Mutating a minibinder against the nitroreductase YodC

Target, the putative NAD(P)H nitroreductase YodC from Paenibacillus: MSSISHTDFLTTVRERQAVKHFDPQHNLRHEEIQELLEIASTAPSAWNLQHWTYLAITDKAAKEKLLPIAYGQRQIVEASAVIAVLGNLQAHQHAEAIYDQAVQAGFMPEEVKTNLVRQIMNSYTNAPELAQEEAIRSASMAAMQLMLAAKARGLDSCPMGGYNASLLTEAFGVPRHLVPVMLVAIGKKTVPAHPSTRLPVEKTVIWNHF

Starting minibinder, 71 residues: MSKELRELKEKDPEKFREVLISYILDMPDPDGLGRGPDMSNPEVAELYEKLQKMTTEELIEVAIKAGVIKA

Computed backbone of the complex, before any changes:
């Protein structure tokens, strides 16, 4: 029923590449960016706490401010948008609202929600050191899905780990409970991505034990 | 050199130079999490200044030798 206007999923996955050069005349409307982020936000997350917050940077002045923070990576100013994917260190504070929605949708009874929310709160109290690990892990999965969503929509993307997180936080007013995870440039490529290789998968698989 | 790079060279020579310089400064980063040149590193800053002074033909030769484009 939904085969119209879709790209084969495996083709999308295999063709997605980190693109370094974008058409600066290509623009994305806020609605288009929101649609991509909506798709990205179907990613899994620890306890379904949806640890991601997106800072969507589209203004020329904001891109120019970001450029030196990202060590001069030109895709920052060339891309249609740059998404700063942030991890929420306090995502457990979403738990009540998220599971209220699940109860209201009929996906679980109130008693199950109450028990789950309690387990989540206890987990954050008893093992606070995992808050950052879970935020980064969960937001990174959303970021990967964002890049795939962009590719499926005929766009290109570039993830970036090279930036000064402290300067980013200061310059854009990022709250202390949100940690930068990566930047993702999105737009239309003007130059093919650098070719890349992968190890044979057999070299990365260990069966049952070392 | 790719068809897209050849077309860019003809259509927008200044952008073509920026692309080659970016490739040289960002290598190796094939399908990586873009690291970017660290301009606070004197060796990187010196390389950038050197590349800016090259002719386009010199930049192409450097990019080929570095393996970031094909001849």
């Amino acid at each position: 029923m939904s085969s119209i206007s879709h790209t084969d999923f495996l083709t999308t996955v295999r063709e997605r590449q980190a693109v370094k050069h974008f058409d600066p005349q290509h623009n994305l409307r806020h609605e288009e960016i929101q649609e991509l982020l909506e798709i990205a936000s179907t990613a899994p997350s620890a306890w379904n706490l949806q640890h991601w917050t997106y800072l969507a940077i589209t203004d020329k002045a904001a891109k120019e401010k970001l450029l030196p923070i990202a060590y001069g990576q030109r895709q920052i100013v060339e891309a249609s948008a740059v998404i700063a994917v942030l991890g929420n260190l306090q995502a457990h504070q979403h738990a009540e609202a998220i599971y209220d929605q699940a109860v209201q949708a009929g996906f679980m009874p109130e008693e199950v929600k109450t028990n789950l929310v309690r387990q989540i709160m206890n987990s954050y109290t008893n093992a606070p050191e995992l808050a950052q690990e879970e935020a980064i892990r969960s937001a990174s999965m959303a970021a990967m899905q964002l890049m795939l969503a962009a590719k499926a929509r005929g766009l290109d993307s570039c993830p970036m780990g090279g930036y000064n997180a402290s300067l980013l936080t200061e310059a854009f007013g990022v709250p202390r409970h949100l940690v930068p995870v990566m930047l993702v440039a999105i737009g239309k490529k003007t130059v093919p991505a650098h070719p890349s290789t992968r190890l044979p998968v057999e070299k990365t698989v260990i069966w049952n034990h070392f | 050199m790719s068809k897209e790079l050849r077309e860019l060279k003809e259509k927008d020579p200044e952008k073509f130079r920026e692309v080659l310089i970016s490739y040289i400064l960002d290598m190796p980063d094939p399908d990586g999490l873009g690291r970017g040149p660290d301009m606070s590193n004197p060796e990187v800053a010196e390389l950038y200044e050197k590349l800016q002074k090259m002719t386009t033909e010199e930049l192409i030769e450097v990019a080929i030798k570095a393996g970031v484009i094909k001849a």

The site consisted mostly of target loops. A binder loop placed Asp31 against target Arg16 and Arg198, and ran the backbone of Gly34 along target Pro159, Gly161 and Gly162. Binder Asp26 and Asp29 paired with target Lys20, while the binder's first two helices covered target His21, Val191 and His194.

All structures here were modeled, and every effect on binding is a prediction, not a measurement. Each variant carried binder mutations made on the working design, the best so far.

In simulations, the variant with leucine 5 to aspartate, aspartate 31 to serine and proline 37 to serine was predicted to bind less favorably than the starting design. No reliable pose emerged. Binder Leu5 had rested on target Val191, and Asp31 had formed salt bridges with target Arg16 and Arg198. Charging a hydrophobic contact and neutralizing an ionic one could each have hurt.

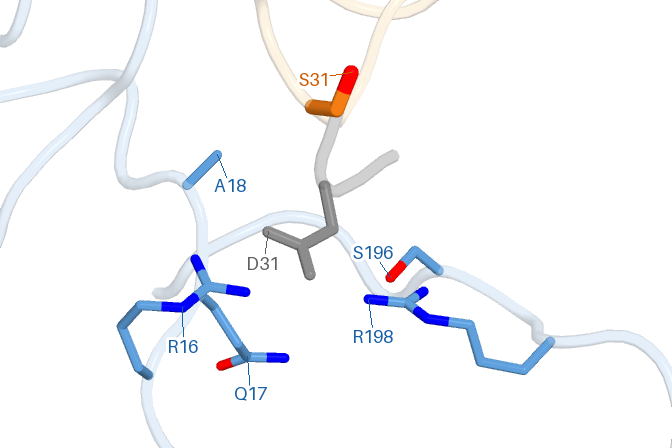
Aspartate 31 to serine, with the old side chain gray, the new one orange, and target residues including Arg16 and Arg198 blue. These views use one predicted model apiece and draw its polar contacts as dashes; some don't hold up in repeat predictions, and the text doesn't count them.

With glutamate 4 to phenylalanine, valine 19 to alanine and aspartate 31 to glycine, predicted engagement faded. The binder could not be placed with confidence. Its Glu4 and Val19 had only grazed the target, so the likelier cost was losing Asp31, which also hydrogen-bonded to the backbone of target Ala18.

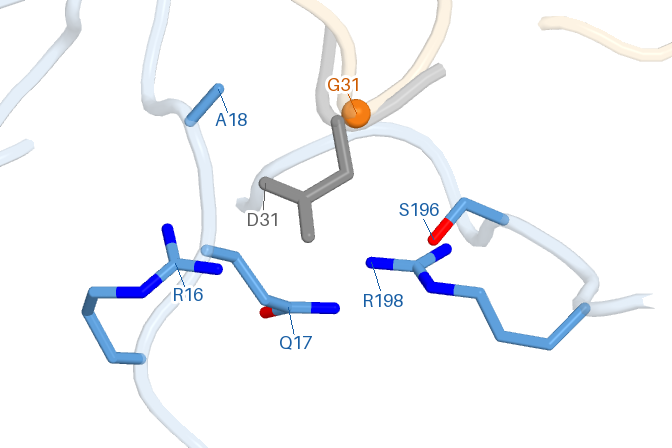
Aspartate 31 to glycine, beside target Arg16, Ala18 and Arg198.

Between the starting design and the variant with leucine 5 to phenylalanine, leucine 8 to methionine and glycine 34 to histidine, the better predicted binder was the starting design. The variant's pose was uncertain. Binder Gly34 had hydrogen-bonded directly to the target backbone, an approach perhaps too close to admit a histidine ring.

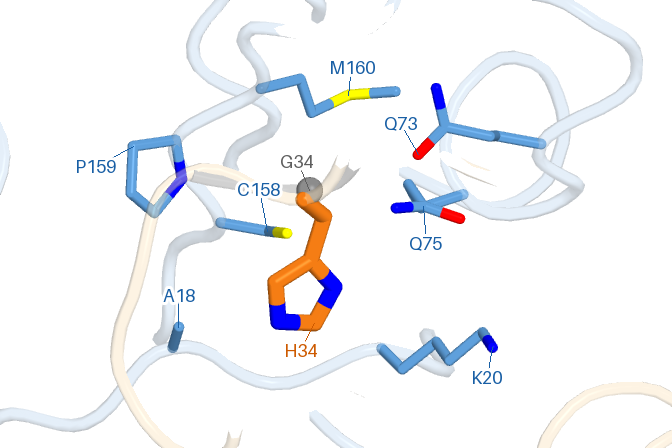
Glycine 34 to histidine, among target Lys20, Gln73, Pro159 and Met160.

Note on glutamate 4 to aspartate, aspartate 31 to asparagine and glycine 34 to proline: predicted binding went down. There was no dependable complex to inspect. Asparagine lacks the charge that suited the target arginines, and proline has no backbone NH to donate, so either loop mutation could have been responsible.

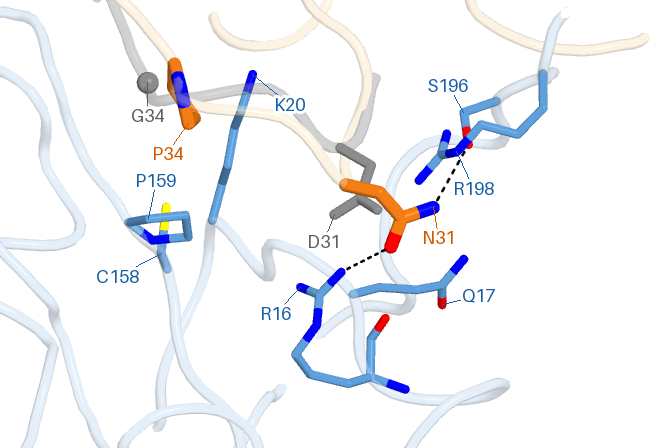
Glycine 34 to proline and aspartate 31 to asparagine, near target Arg16, Pro159 and Arg198.

Next to the starting design, the variant with valine 19 to isoleucine, tyrosine 23 to phenylalanine and aspartate 26 to histidine was expected to bind worse. Its placement was unresolved. On the binder's second helix, Tyr23 had lain against target His21, Val191 and His194, and Asp26 had paired with target Lys20. Removing the hydroxyl or the negative charge may have weakened this face.

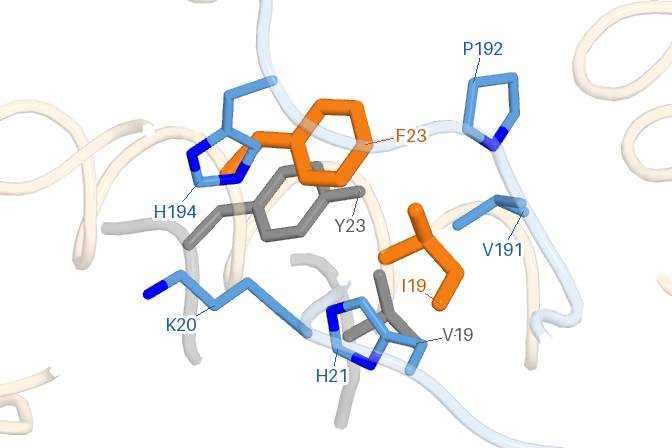
Tyrosine 23 to phenylalanine and valine 19 to isoleucine, facing target His21, Val191 and His194.

For serine 2 to methionine, valine 19 to tryptophan and proline 30 to histidine, the predicted outcome was a loss of affinity. Modeling gave no trustworthy pose. Tryptophan may have crowded target His21, while histidine replaced a rigid loop residue that had leaned on target Ser196.

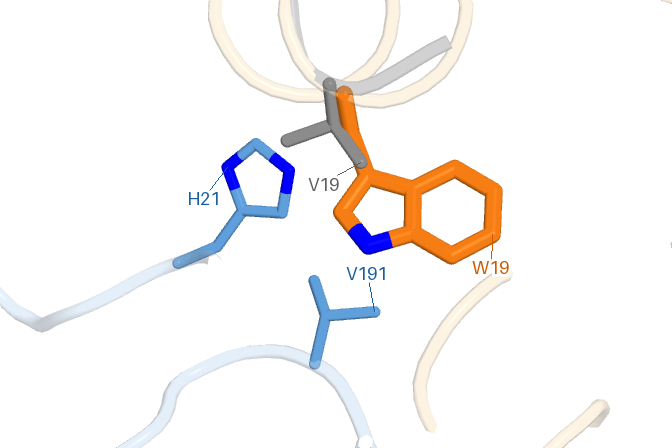
Valine 19 to tryptophan, laid onto the earlier design's pose beside target His21 and Val191.

In simulations, leucine 8 to phenylalanine, glutamate 18 to leucine and arginine 35 to lysine together made predicted binding less favorable. The variant found no convincing position on the target. The original residues had made faint contact at most, so the contacts did not explain this result.

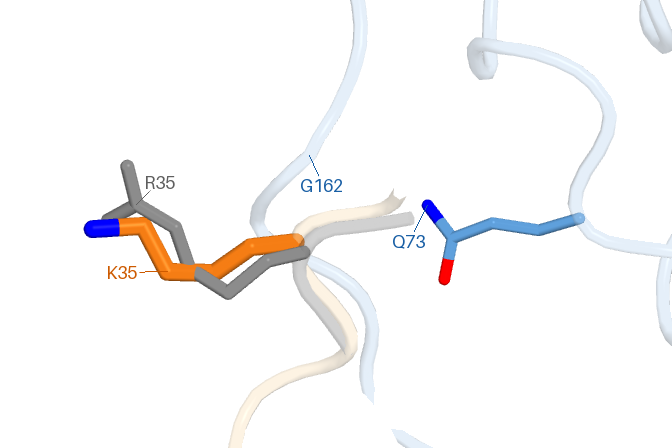
Arginine 35 to lysine, near target Gln73 and Gly162.

With leucine 5 to valine, tyrosine 23 to alanine and leucine 33 to glutamate, engagement was predicted to weaken. The pose was again unreliable. The smaller helix residues offered less surface to target Val191, and glutamate put a charge where binder Leu33 had met the nonpolar ring of target Pro159, both plausible costs.

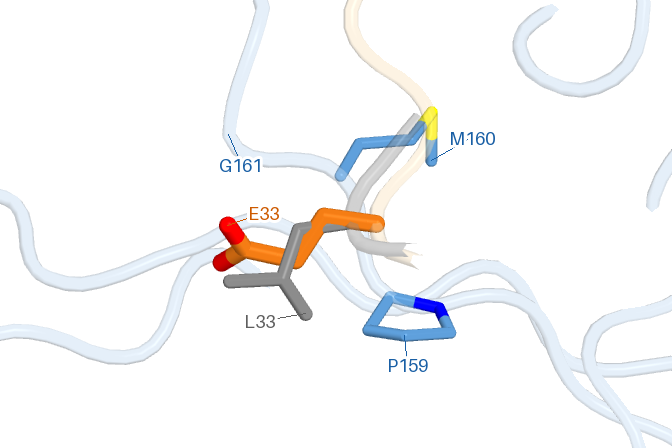
Leucine 33 to glutamate, beside target Pro159, Met160 and Gly161.

Between the starting design and the variant with methionine 27 to alanine, glycine 34 to alanine and glycine 36 to proline, the better predicted binder was the variant. Binder Ala34 kept the backbone hydrogen bonds to target Pro159, Gly161 and Gly162 and added packing against Met160. Binder Pro36 settled against target Tyr71 and Gln73, whereas Ala27 only brushed target His194. The hydrogen bond to target Gln73 passed from the backbone of binder residue 34 to that of Arg35, and binder Ser22 gained one to target His21.

Replacing the glycines probably filled space and stiffened the loop, though no mutation was tested alone. This became the working design.

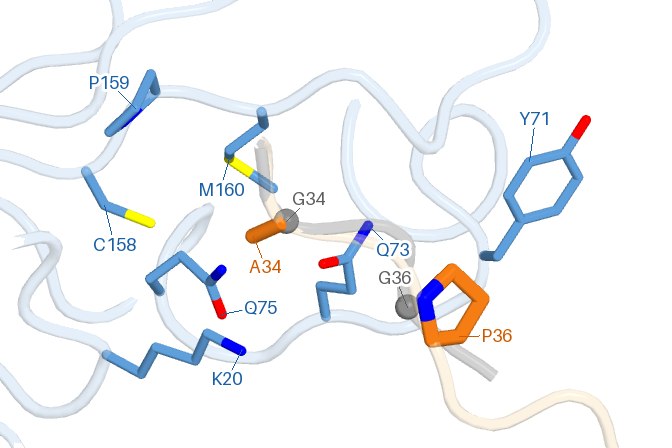
Glycine 34 to alanine and glycine 36 to proline, with target Tyr71, Gln73, Pro159 and Met160.

Note on valine 19 to isoleucine, glycine 32 to aspartate and leucine 33 to glutamate: computed binding went down. Binder positions 19 and 32 kept their contacts, but Glu33 lay against target Gly161 instead of Pro159. The lost hydrophobic contact, or the extra acids flanking binder Asp31, may have been the cause.

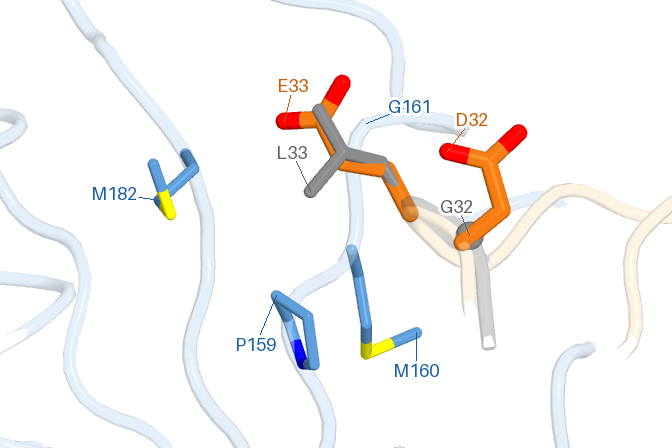
Leucine 33 to glutamate and glycine 32 to aspartate, near target Pro159, Gly161 and Met182.

Next to the working design, the variant with leucine 25 to methionine, proline 30 to alanine and arginine 35 to lysine was predicted to bind better. The contacts did not show why. Like their predecessors, binder Ala30 sat against target His194 and Ser196, Lys35 bonded through its backbone to target Gln73, and Met25 made no lasting contact. All three mutations were carried forward.

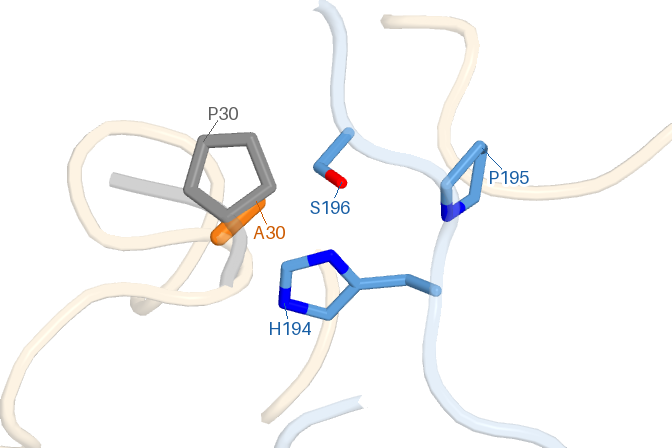
Proline 30 to alanine, beside target His194, Pro195 and Ser196.

For serine 2 to alanine, lysine 35 to arginine and proline 36 to glycine, the prediction was a loss of affinity. Binder Gly36 took over the backbone hydrogen bond to target Gln73 from position 35, but proline's packing on target Tyr71 and Gln73 disappeared. That loss and a looser loop may have outweighed a new contact between binder Ala34 and target Lys20.

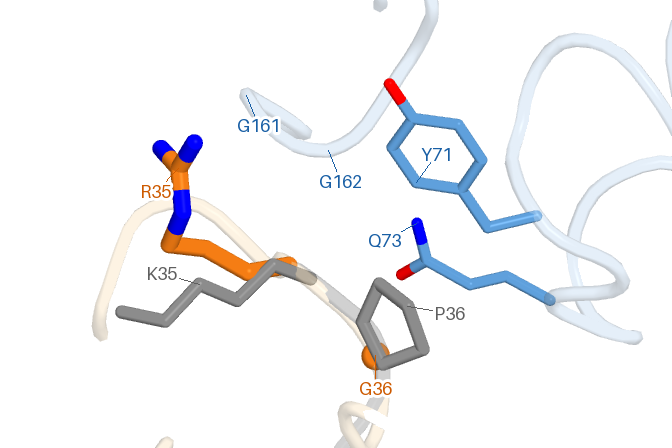
Lysine 35 to arginine and proline 36 to glycine, near target Tyr71, Gln73 and Gly162.

In simulations, the variant with alanine 27 to arginine, aspartate 31 to alanine and glycine 67 to serine was predicted to bind less favorably than the working design. Binder Arg27 and Ser67 hardly reached the target. Ala31 gave up the salt bridges to target Arg16 and Arg198 and the hydrogen bond to Ala18, probably the main cost. Binder Ala30 also left target Ser196, although binder Leu33 gained packing.

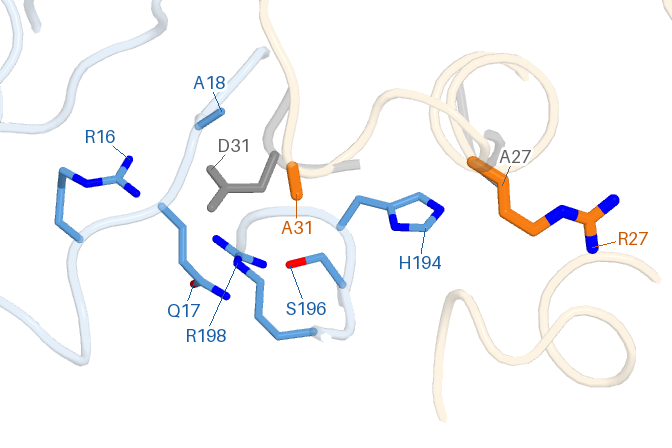
Aspartate 31 to alanine and alanine 27 to arginine, with target Arg16, His194 and Arg198.

With lysine 9 to arginine, threonine 55 to serine and alanine 63 to asparagine, predicted engagement intensified. None of these positions held a steady target contact, so any effect was presumably indirect. Binder Leu5 gained packing on target Pro192 and binder Ala34 on target Lys20, while binder Tyr23 lost it on target Val191. This became the working design.

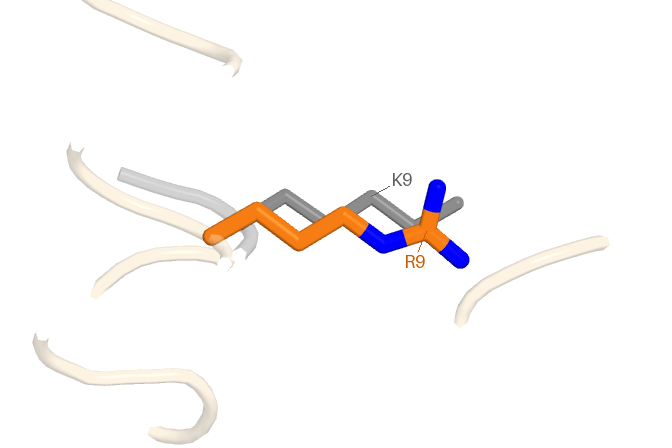
Lysine 9 to arginine, with no target residue close enough to be drawn.

Between the working design and the variant with aspartate 31 to glutamate, alanine 34 to valine and proline 36 to alanine, the better predicted binder was the working design, by far. Binder Glu31 and Val34 kept their polar contacts and even added packing, but Ala36 lost target Tyr71. Nearby, binder Asp29 traded its salt bridge with target Lys20 for a backbone hydrogen bond, Ala30 left target Ser196, and Lys35 lost its bond to target Gln73. The larger side chains may have displaced a loop no longer braced by proline.

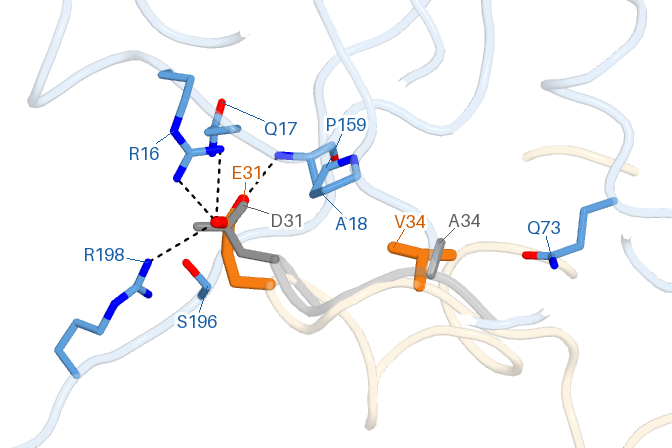
Alanine 34 to valine and aspartate 31 to glutamate, among target Arg16, Gln73, Pro159 and Arg198.

Note on glutamate 4 to lysine, aspartate 29 to glutamate and proline 36 to asparagine: predicted binding went down. Binder Lys4 gained a hydrogen bond to the backbone of target Lys189 and packed against Thr190 and Val191. Binder Asn36 swapped packing on target Tyr71 for a bond to its backbone, and the longer Glu29 lost the salt bridge to target Lys20. The new contacts apparently did not repay those losses.

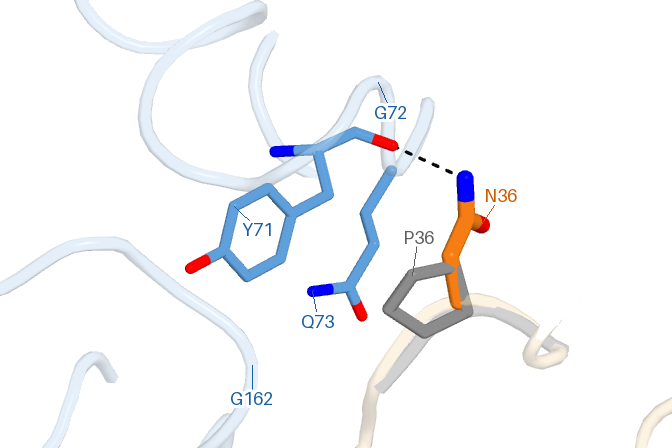
Proline 36 to asparagine, beside target Tyr71, Gly72 and Gln73.

The best design overall carried the new residues Arg9, Met25, Ala27, Ala30, Ala34, Lys35, Pro36, Ser55 and Asn63. It was predicted to bind far better than the start, with a confidently modeled interface.

Final sequence: MSKELRELREKDPEKFREVLISYIMDAPDADGLAKPPDMSNPEVAELYEKLQKMSTEELIEVNIKAGVIKA

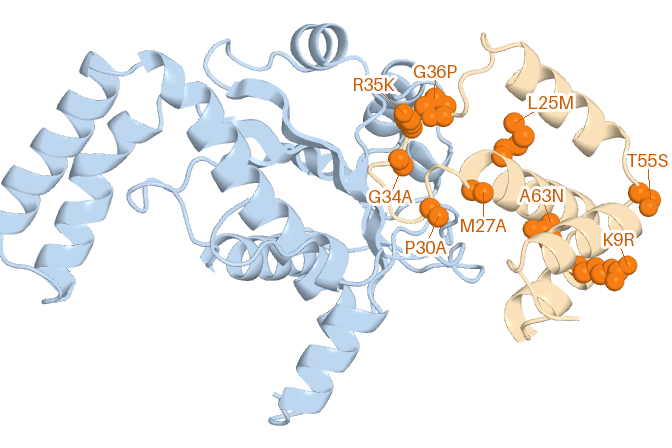
The whole final complex, with the target pale blue, the binder pale orange, and side chains that differ from the start as orange spheres.

Because mutations came in groups, preferences at single positions remained inferences. The predictions favored a compact, firm binder loop: aspartate at 31 for target Arg16 and Arg198, aspartates at 29 and nearby 26 for Lys20, and leucine at 33 for Pro159. Alanine at 34 added packing while preserving the backbone pairing, and proline at 36 suited target Tyr71 and Gln73. On the binder's helices, Leu5, Val19 and Tyr23 supplied nonpolar and aromatic cover for target His21, Val191, Pro192 and His194, while Ser22 bonded to target His21 and Lys15 paired with target Glu78.

The predictions disfavored variants that replaced binder Asp31, even with glutamate, added acids at 32 or 33, went larger than alanine at 34, or gave up Pro36. Extra contacts did not improve predicted binding when the loop lost its existing ones.